Side-chain changes in a minibinder against a Labilibaculum STAS/SEC14 domain-containing protein

The target is a STAS/SEC14 domain-containing protein from Labilibaculum, or possibly one domain of it.

Target sequence: MNVELIGRIDFKEMSAYCEKISKDNNLPGSLRILEDATLAVFDFDIDKVDQINQIMVSRIAGNRIIIHALLRTEPISTAYGMISEMANTDPRYNAKVFSTWQIAMDWLQSR

Starting minibinder sequence: KKNEDEIEKIYDRIEKLVDKLEDKEIKKIIRVLLKLLKKNDSEDAIDDAEDFIIQLAKKADKDGGDNPKEEEIFIQIAEAMEELKKLS

Modelled complex:
């Protein structure tokens, strides 16, 4: 699954994106996401990253596993991704930040 | 036990350096990172945090010229994170 985030992404938009993924019954039980946000700016308080993580995992059906590669190049947006990765405690959700597409893709395929 | 005391001193030094920064958003981000590192001090997490600080230092140099003290603060934070990594 390939996702591209472009422009200023506020809390409502990010929440809607995560909720759409977590609720979509047509998605596979082992879901691999390449999220290209190299052209995005996250326009919400860094403290809300935990809430975004909770939305992603709140409605994971049963045995669904999410593997989420976060592609970032700008330092602040990279920090949002790192904090999401470090703050996550749910084993069904696995996020990691990358600066290059190939390394992100290799990581996704090894999982 | 001795490593735990040294680690705490390094975090205290980093927090004092962060207090000198002017950008409220940057200060908050770094403080959240430090809180998370205290819970999970893996070498990979410290490396990622250090890389972020180095990128902030490079940006401060490129954008500013006006705030060489801020670049110096980021460099000192990165040096402290390198010391922290050696103890982990």
């Amino acid at each position: 699954m390939n996702v591209e985030l472009i422009g200023r992404i506020d809390f409502k938009e990010m929440s809607a994106y995560c909720e759409k993924i977590s609720k979509d019954n047509n998605l596979p039980g082992s879901l691999r996401i390449l999220e290209d946000a190299t052209l995005a700016v996250f326009d919400f308080d860094i403290d809300k990253v935990d809430q975004i993580n909770q939305i992603m995992v709140s409605r994971i059906a049963g045995n669904r596993i999410i593997i989420h590669a976060l592609l970032r190049t700008e330092p602040i947006s990279t920090a949002y991704g790192m904090i999401s990765e470090m703050a996550n405690t749910d084993p069904r959700y696995n996020a990691k930040v990358f600066s290059t597409w190939q390394i992100a893709m290799d990581w996704l395929q090894s999982r | 036990k001795k490593n735990e005391d040294e680690i705490e001193k390094i975090y205290d030094r980093i927090e004092k350096l962060v207090d000198k920064l002017e950008d409220k958003e940057i200060k908050k981000i770094i403080r959240v990172l430090l809180k998370l590192l205290k819970k999970n001090d893996s070498e990979d997490a410290i490396d990622d945090a250090e890389d972020f600080i180095i990128q902030l230092a490079k940006k401060a140099d490129k954008d500013g010229g006006d705030n060489p003290k801020e670049e110096e603060i980021f460099i000192q934070i990165a040096e402290a994170m390198e010391e922290l990594k050696k103890l982990s």

All structures and statements about binding below come from computation, and none rests on experimental measurement.

The first candidate introduces L37F and ranks lower than the starting design, which serves as the template until a candidate outranks it. In the binder's second helix, Leu37 rests against the target's Met86. Phenylalanine keeps that contact, and the binder's Ala45 also comes to touch Met86. The contacts do not explain the decline, though a rigid ring may fit here less well than leucine.

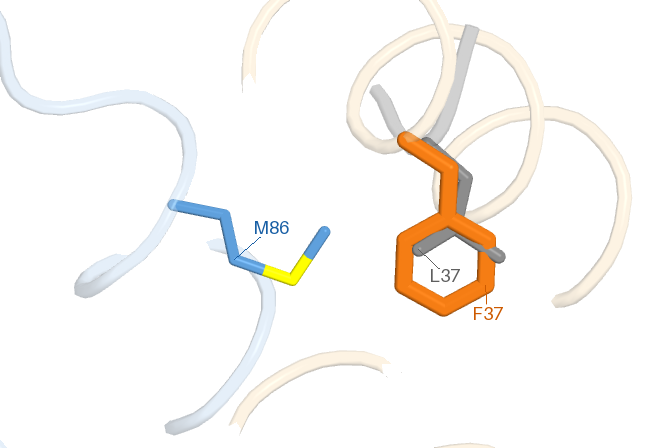
The L37F change beside the target's Met86, with the old side chain in gray, the new one in orange and the target in blue. Only one of the repeated predictions is pictured each time, with dashes for its possible hydrogen bonds; the text counts only contacts that most of the models share.

With D48R and Q55Y together in the third helix, the candidate is expected to be a weaker binder. The template's Asp48 lies against the target's Met82, close to the like charge of Glu85. Arginine forms a salt bridge with Glu85 but gives up Met82, while Tyr55 meets the target's Pro75 as glutamine did. The binder's Leu33 also loses Met82, and its Phe52 loses Pro75. Lost packing may outweigh the better charge pairing, although neither change can be judged alone.

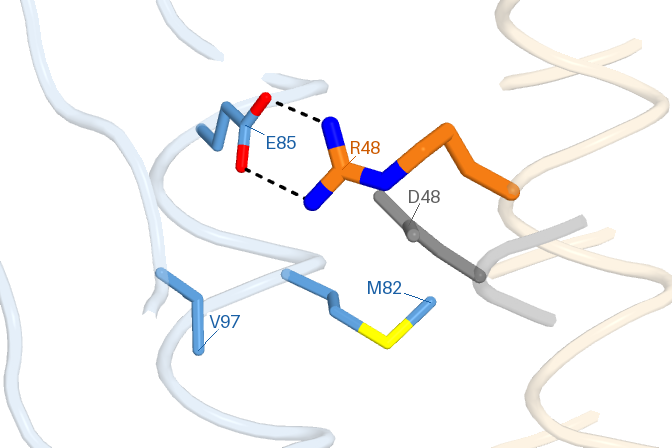
The D48R change with the target's Met82, Glu85 and Val97.

L33R ranks far lower than the template. Leu33, on the binder's second helix, lies against the target's Met82 and Ile83, and with arginine in its place no reliable bound arrangement is predicted. The likely cause is the cost of burying a charge among hydrophobic side chains that cannot compensate for the water it loses.

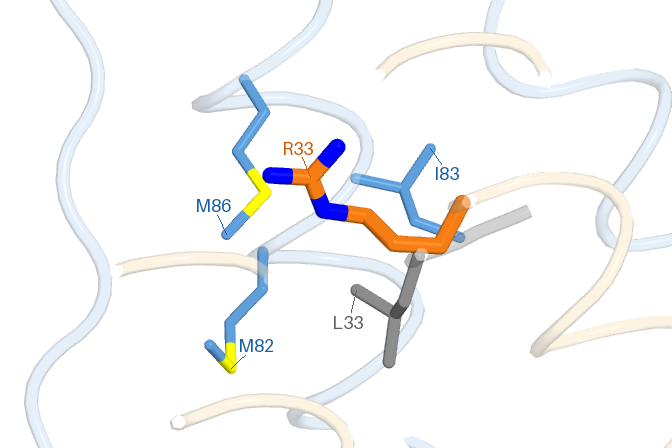
The L33R change with the target's Met82, Ile83 and Met86.

A weaker binder is predicted for K28L. In the second helix, the binder's Lys28 forms salt bridges with the target's Asp45 and Asp47 and also lies along Ile46 and Asp47. Leucine keeps only Ile46, and the binder's Ile26 slips off the target's Ile76. This acidic patch appears to want a positive charge as well as a hydrocarbon chain.

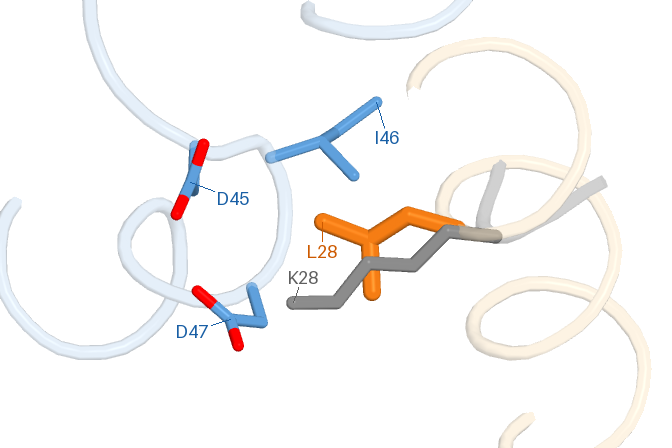
The L56F-independent K28L change with the target's Asp45, Ile46 and Asp47.

The L56F candidate ranks lower. Leu56, in the binder's third helix, only grazes the target's Pro75 and Ile76, whereas phenylalanine settles against both. The binder's Ile29 gains the target's Ala79, but Ile26 loses Ile76 and Leu33 loses Met82. The larger ring may make its own contacts at the expense of the fit along the neighboring helix.

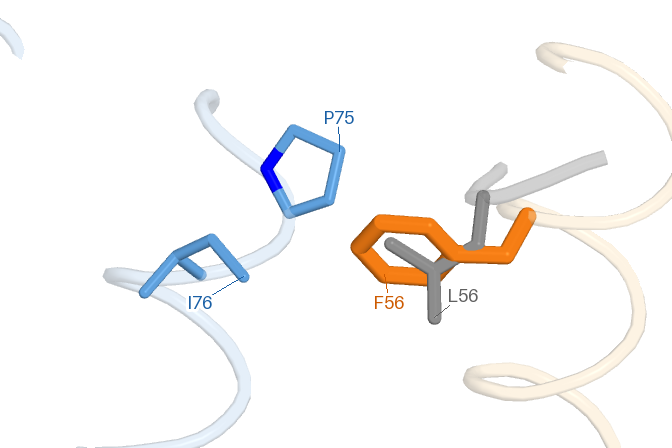
The L56F change with the target's Pro75 and Ile76.

I29D is expected to be a much weaker binder. The template's Ile29, in the second helix, touches the target's Ile46 and Ile76, and the aspartate version yields no dependable model of the complex. A short, charged side chain is probably a poor partner for these isoleucines, since it replaces hydrophobic surface with a group that needs hydration.

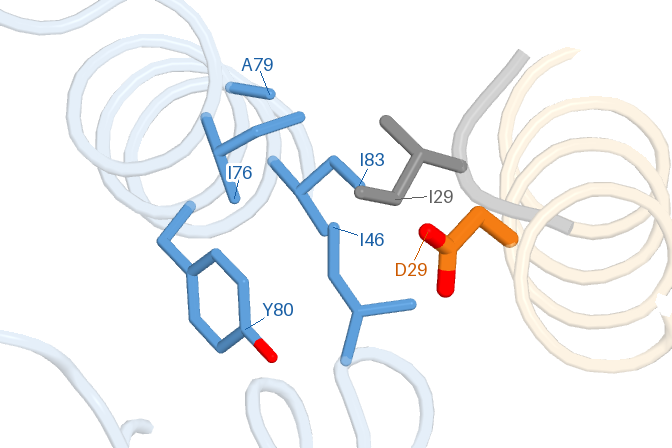
The I29D change with the target's Ile46, Ile76, Ala79, Tyr80 and Ile83.

Combining I29T with L33M gives a candidate that ranks lower. The binder's Thr29 holds the target's Ile46 but lets go of Ile76, as does the binder's Ile26. Met33 keeps leucine's partners on the target, Met82 and Ile83, and adds Ala79. The smaller, more polar threonine is a plausible source of the decline, but the pairing leaves this open. Both uncharged replacements together cost less than a charge did at either position.

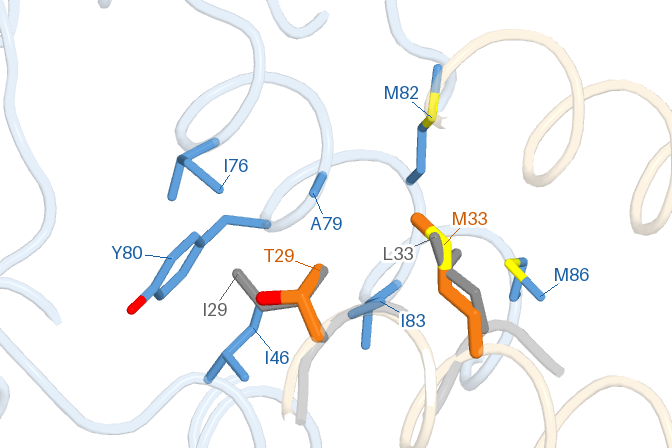
The I29T and L33M changes with the target's Ile46, Ile76, Ala79, Tyr80, Met82, Ile83 and Met86.

L36V with A45P also falls lower in the ranking. Valine retains the contacts that the binder's Leu36 makes from the second helix with the target's Ile83, Met86 and Ala87, and Pro45 meets Met86 more fully than alanine did. Nearby contacts shuffle, with the binder's Leu37 leaving Met86 and its Gln55 leaving the target's Pro75. Valine's shorter reach or proline's constraint on the third helix could be responsible.

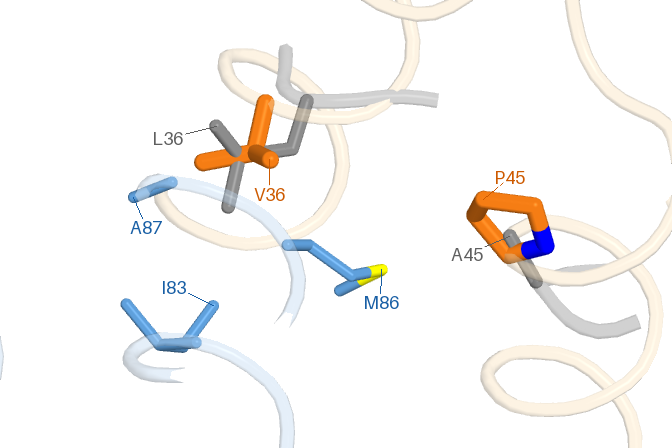
The L36V and A45P changes with the target's Ile83, Met86 and Ala87.

For K28A paired with L37F, the prediction is a weaker binder. The binder's Ala28 makes no salt bridges and scarcely reaches the target's Ile46, while Phe37 stays against Met86. Because L37F ranks lower by itself, the result cannot be assigned to the missing lysine, although it fits a preference for positive charge there.

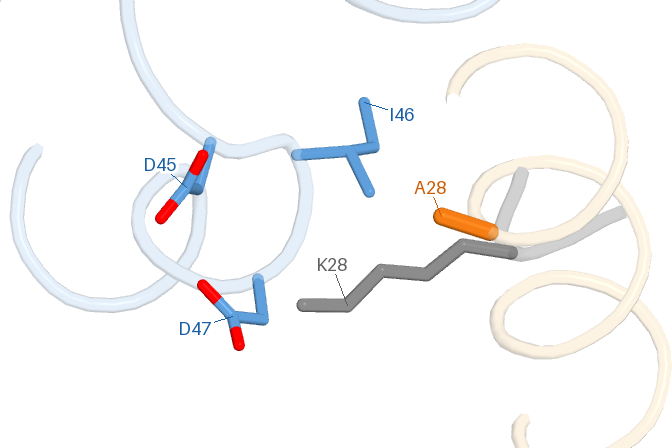
The K28A change with the target's Asp45, Ile46 and Asp47.

The candidate carrying I26M and L37M, both in the second helix, ranks lower. Met26 takes over isoleucine's contact with the target's Ile76, but Met37 only brushes the target's Met86. The binder's Ile29 also loses Ile76, and its Gln55 loses Pro75. Flexible methionines may hold this surface less firmly than the branched residues they replace, though their separate effects are unknown.

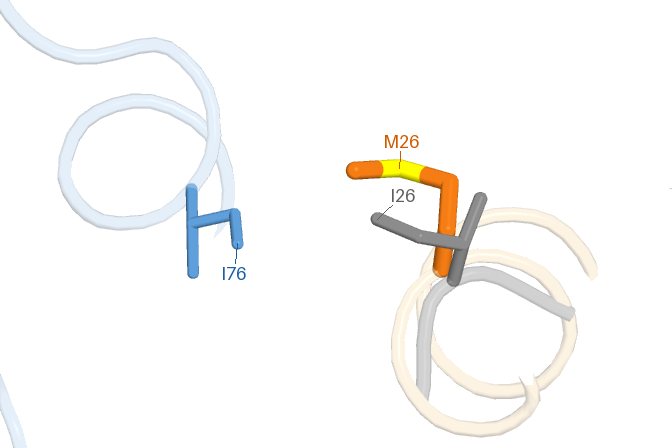
The I26M change with the target's Ile76.

L33Q drops the candidate far lower in the ranking. Glutamine still touches the target's Ile83 but not Met82, and the binder's Phe52 loses Met82 as well. Since a neutral amide, like arginine, carries a large penalty, the difficulty at position 33 seems to be polarity in general and not only charge.

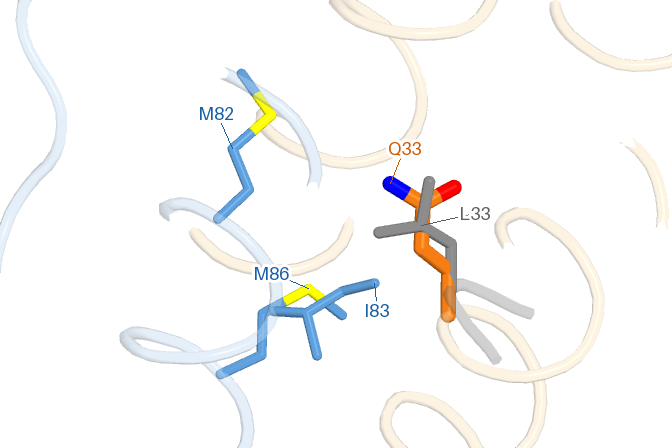
The L33Q change with the target's Met82, Ile83 and Met86.

E70D ranks about level with the template and is not adopted. The position lies in the binder's fourth helix, where neither glutamate nor aspartate makes lasting contact with the target. The binder's Ile26 nevertheless loses the target's Ile76, which suggests that this contact comes and goes at little cost and is weak evidence for explaining other outcomes.

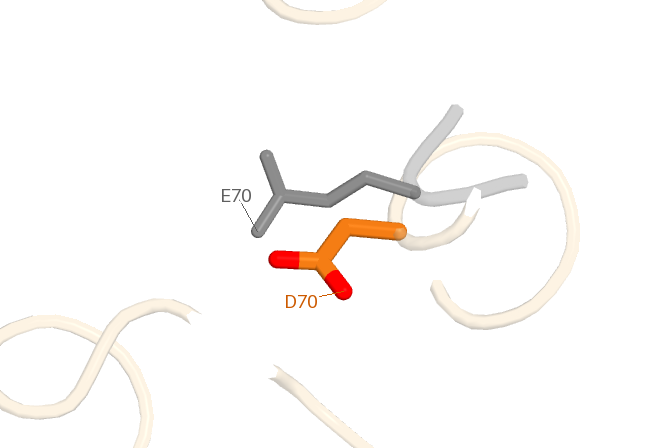
The E70D change, with no target residue near enough to be drawn.

With L37Y, the design is expected to be a weaker binder. Tyrosine makes only glancing contact with the target's Met86, where leucine sat snugly. Hydrogen bonds appear elsewhere, from the binder's Glu25 to the target's Tyr80 and from its Asn40 to the backbone of Met86, without rescuing the candidate. As with phenylalanine, an aromatic ring seems less suited to this site than leucine.

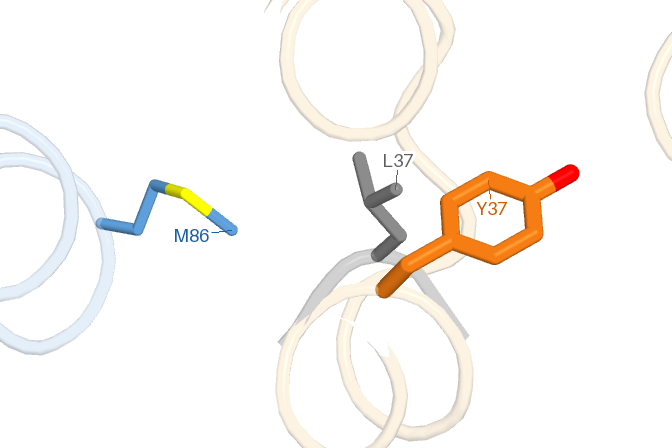
The L37Y change with the target's Met86.

L36I ranks lower. Isoleucine keeps the target's Ile83 and Met86 but misses Ala87, which leucine reaches. Valine retained Ala87 in a candidate that also ranked lower, so that contact may not be the whole explanation. Both replacements branch next to the backbone, a shape that may suit this helical position less well.

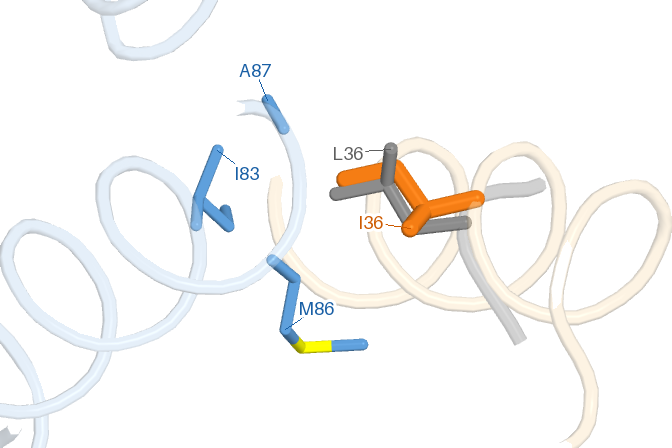
The L36I change with the target's Ile83, Met86 and Ala87.

Together, K28N and L33F make a candidate predicted to be a weaker binder. The binder's Asn28 forms no salt bridges and hardly meets the target's Ile46 and Asp47. Phe33 keeps the target's Ile83 and trades Met82 for Met86, while the binder's Lys59 gains Pro75 and Ile76 and its Phe52 loses Pro75. Either change could contribute, but the decline is smaller than with glutamine or arginine at 33, consistent with a need for hydrophobic character there.

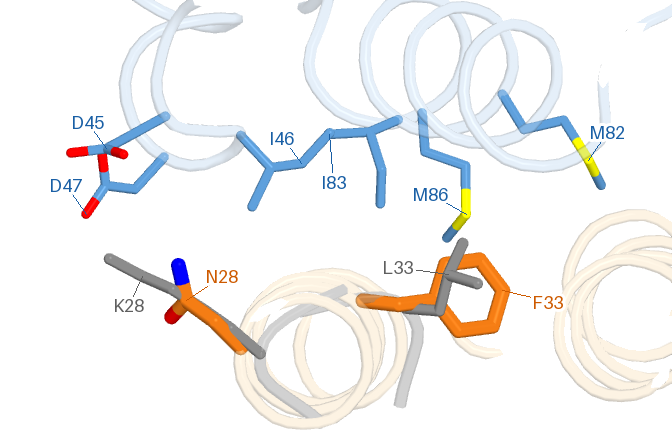
The K28N and L33F changes with the target's Asp45, Ile46, Asp47, Met82, Ile83 and Met86.

F52L ranks higher, and this candidate becomes the template. From the binder's third helix, Phe52 covered the target's Pro75, Ile76, Ala79 and Met82. Leucine keeps Ala79 and Met82 and exchanges the others for Thr78. Around it, the binder's Glu25 gains Ile76, Ile29 gains Ala79 and Leu56 gains Pro75, while Ile26 loses Ile76 and Leu33 loses Met82. The smaller side chain may let both binder helices settle more comfortably against the target helix.

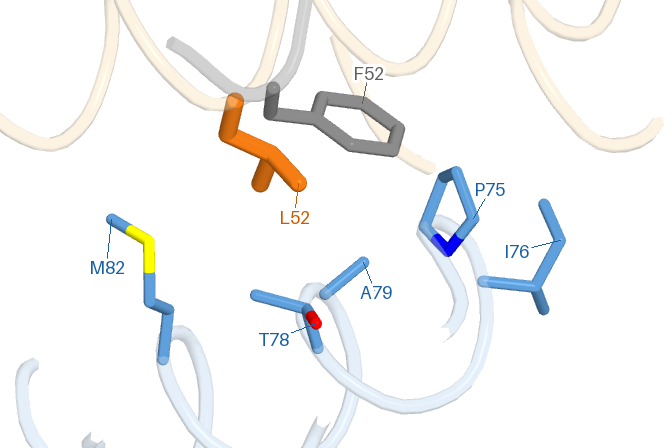
The F52L change with the target's Pro75, Ile76, Thr78, Ala79 and Met82.

Adding V32R and A49N to this template gives what is expected to be a stronger binder, and both changes are kept. In the second helix, Arg32 preserves valine's contact with the target's Ile83 and adds a salt bridge to Asp50. In the third, Asn49 rests against the target's Met86, whereas alanine only skimmed Met82. The binder's Leu52 gains Pro75 and Leu56 gains Ile76, although Glu25 and Ile29 leave Ile76 and Ile29 also leaves Ala79. Arginine plausibly suits a site where its chain can cover hydrophobic surface while its tip reaches an acid, but its contribution cannot be separated from that of Asn49.

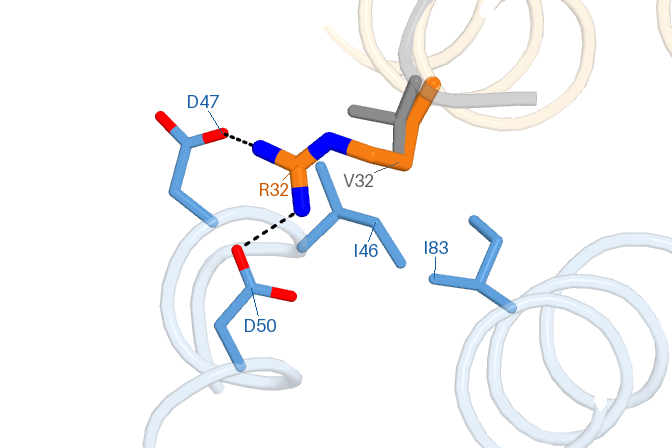
The V32R change with the target's Ile46, Asp47, Asp50 and Ile83.

The best design overall carries V32R, A49N and F52L. It ranks far higher than the starting design, and its interface is predicted with confidence.

Final minibinder sequence: KKNEDEIEKIYDRIEKLVDKLEDKEIKKIIRRLLKLLKKNDSEDAIDDNEDLIIQLAKKADKDGGDNPKEEEIFIQIAEAMEELKKLS

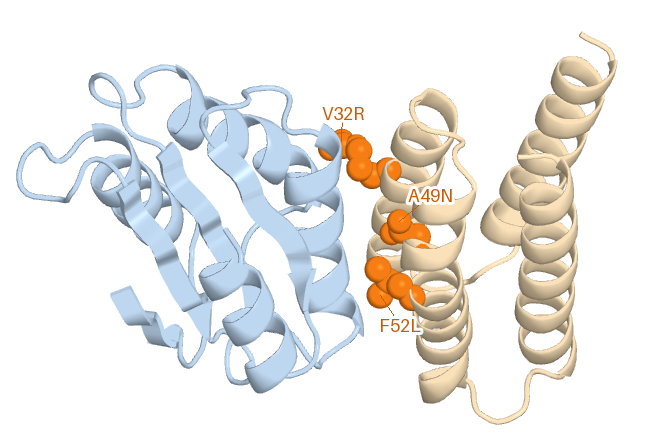
The whole final complex, with the target in pale blue, the binder in pale orange and the side chains that differ from the start as orange spheres.

Against this target, the predictions favor an aliphatic center presented by the binder's second and third helices. Ile29 meets the target's Ile46, Leu33 meets Ile83, and Leu36 spans Ile83, Met86 and Ala87, with leucine also preferred at neighboring position 37. Leucine is favored over phenylalanine at 52, against the target's Pro75, Thr78, Ala79 and Met82, and at 56, against Pro75 and Ile76.

Around that center, the predictions favor long, positively charged side chains facing the target's acids: Lys28 for Asp45 and Asp47, and Arg32 for Asp50, the latter supported only in combination with Asn49 beside the target's Met86. The binder's Lys59 similarly pairs with the target's Glu74, though it is never varied. They weigh most heavily against aspartate at binder position 29 and arginine or glutamine at 33, and also against losing the charge at 28, branching near the backbone at 36, and aromatic rings at 37, 52 and 56. A new salt bridge or hydrogen bond does not by itself ensure a higher ranking, and seems most useful when the hydrophobic fit around it is preserved.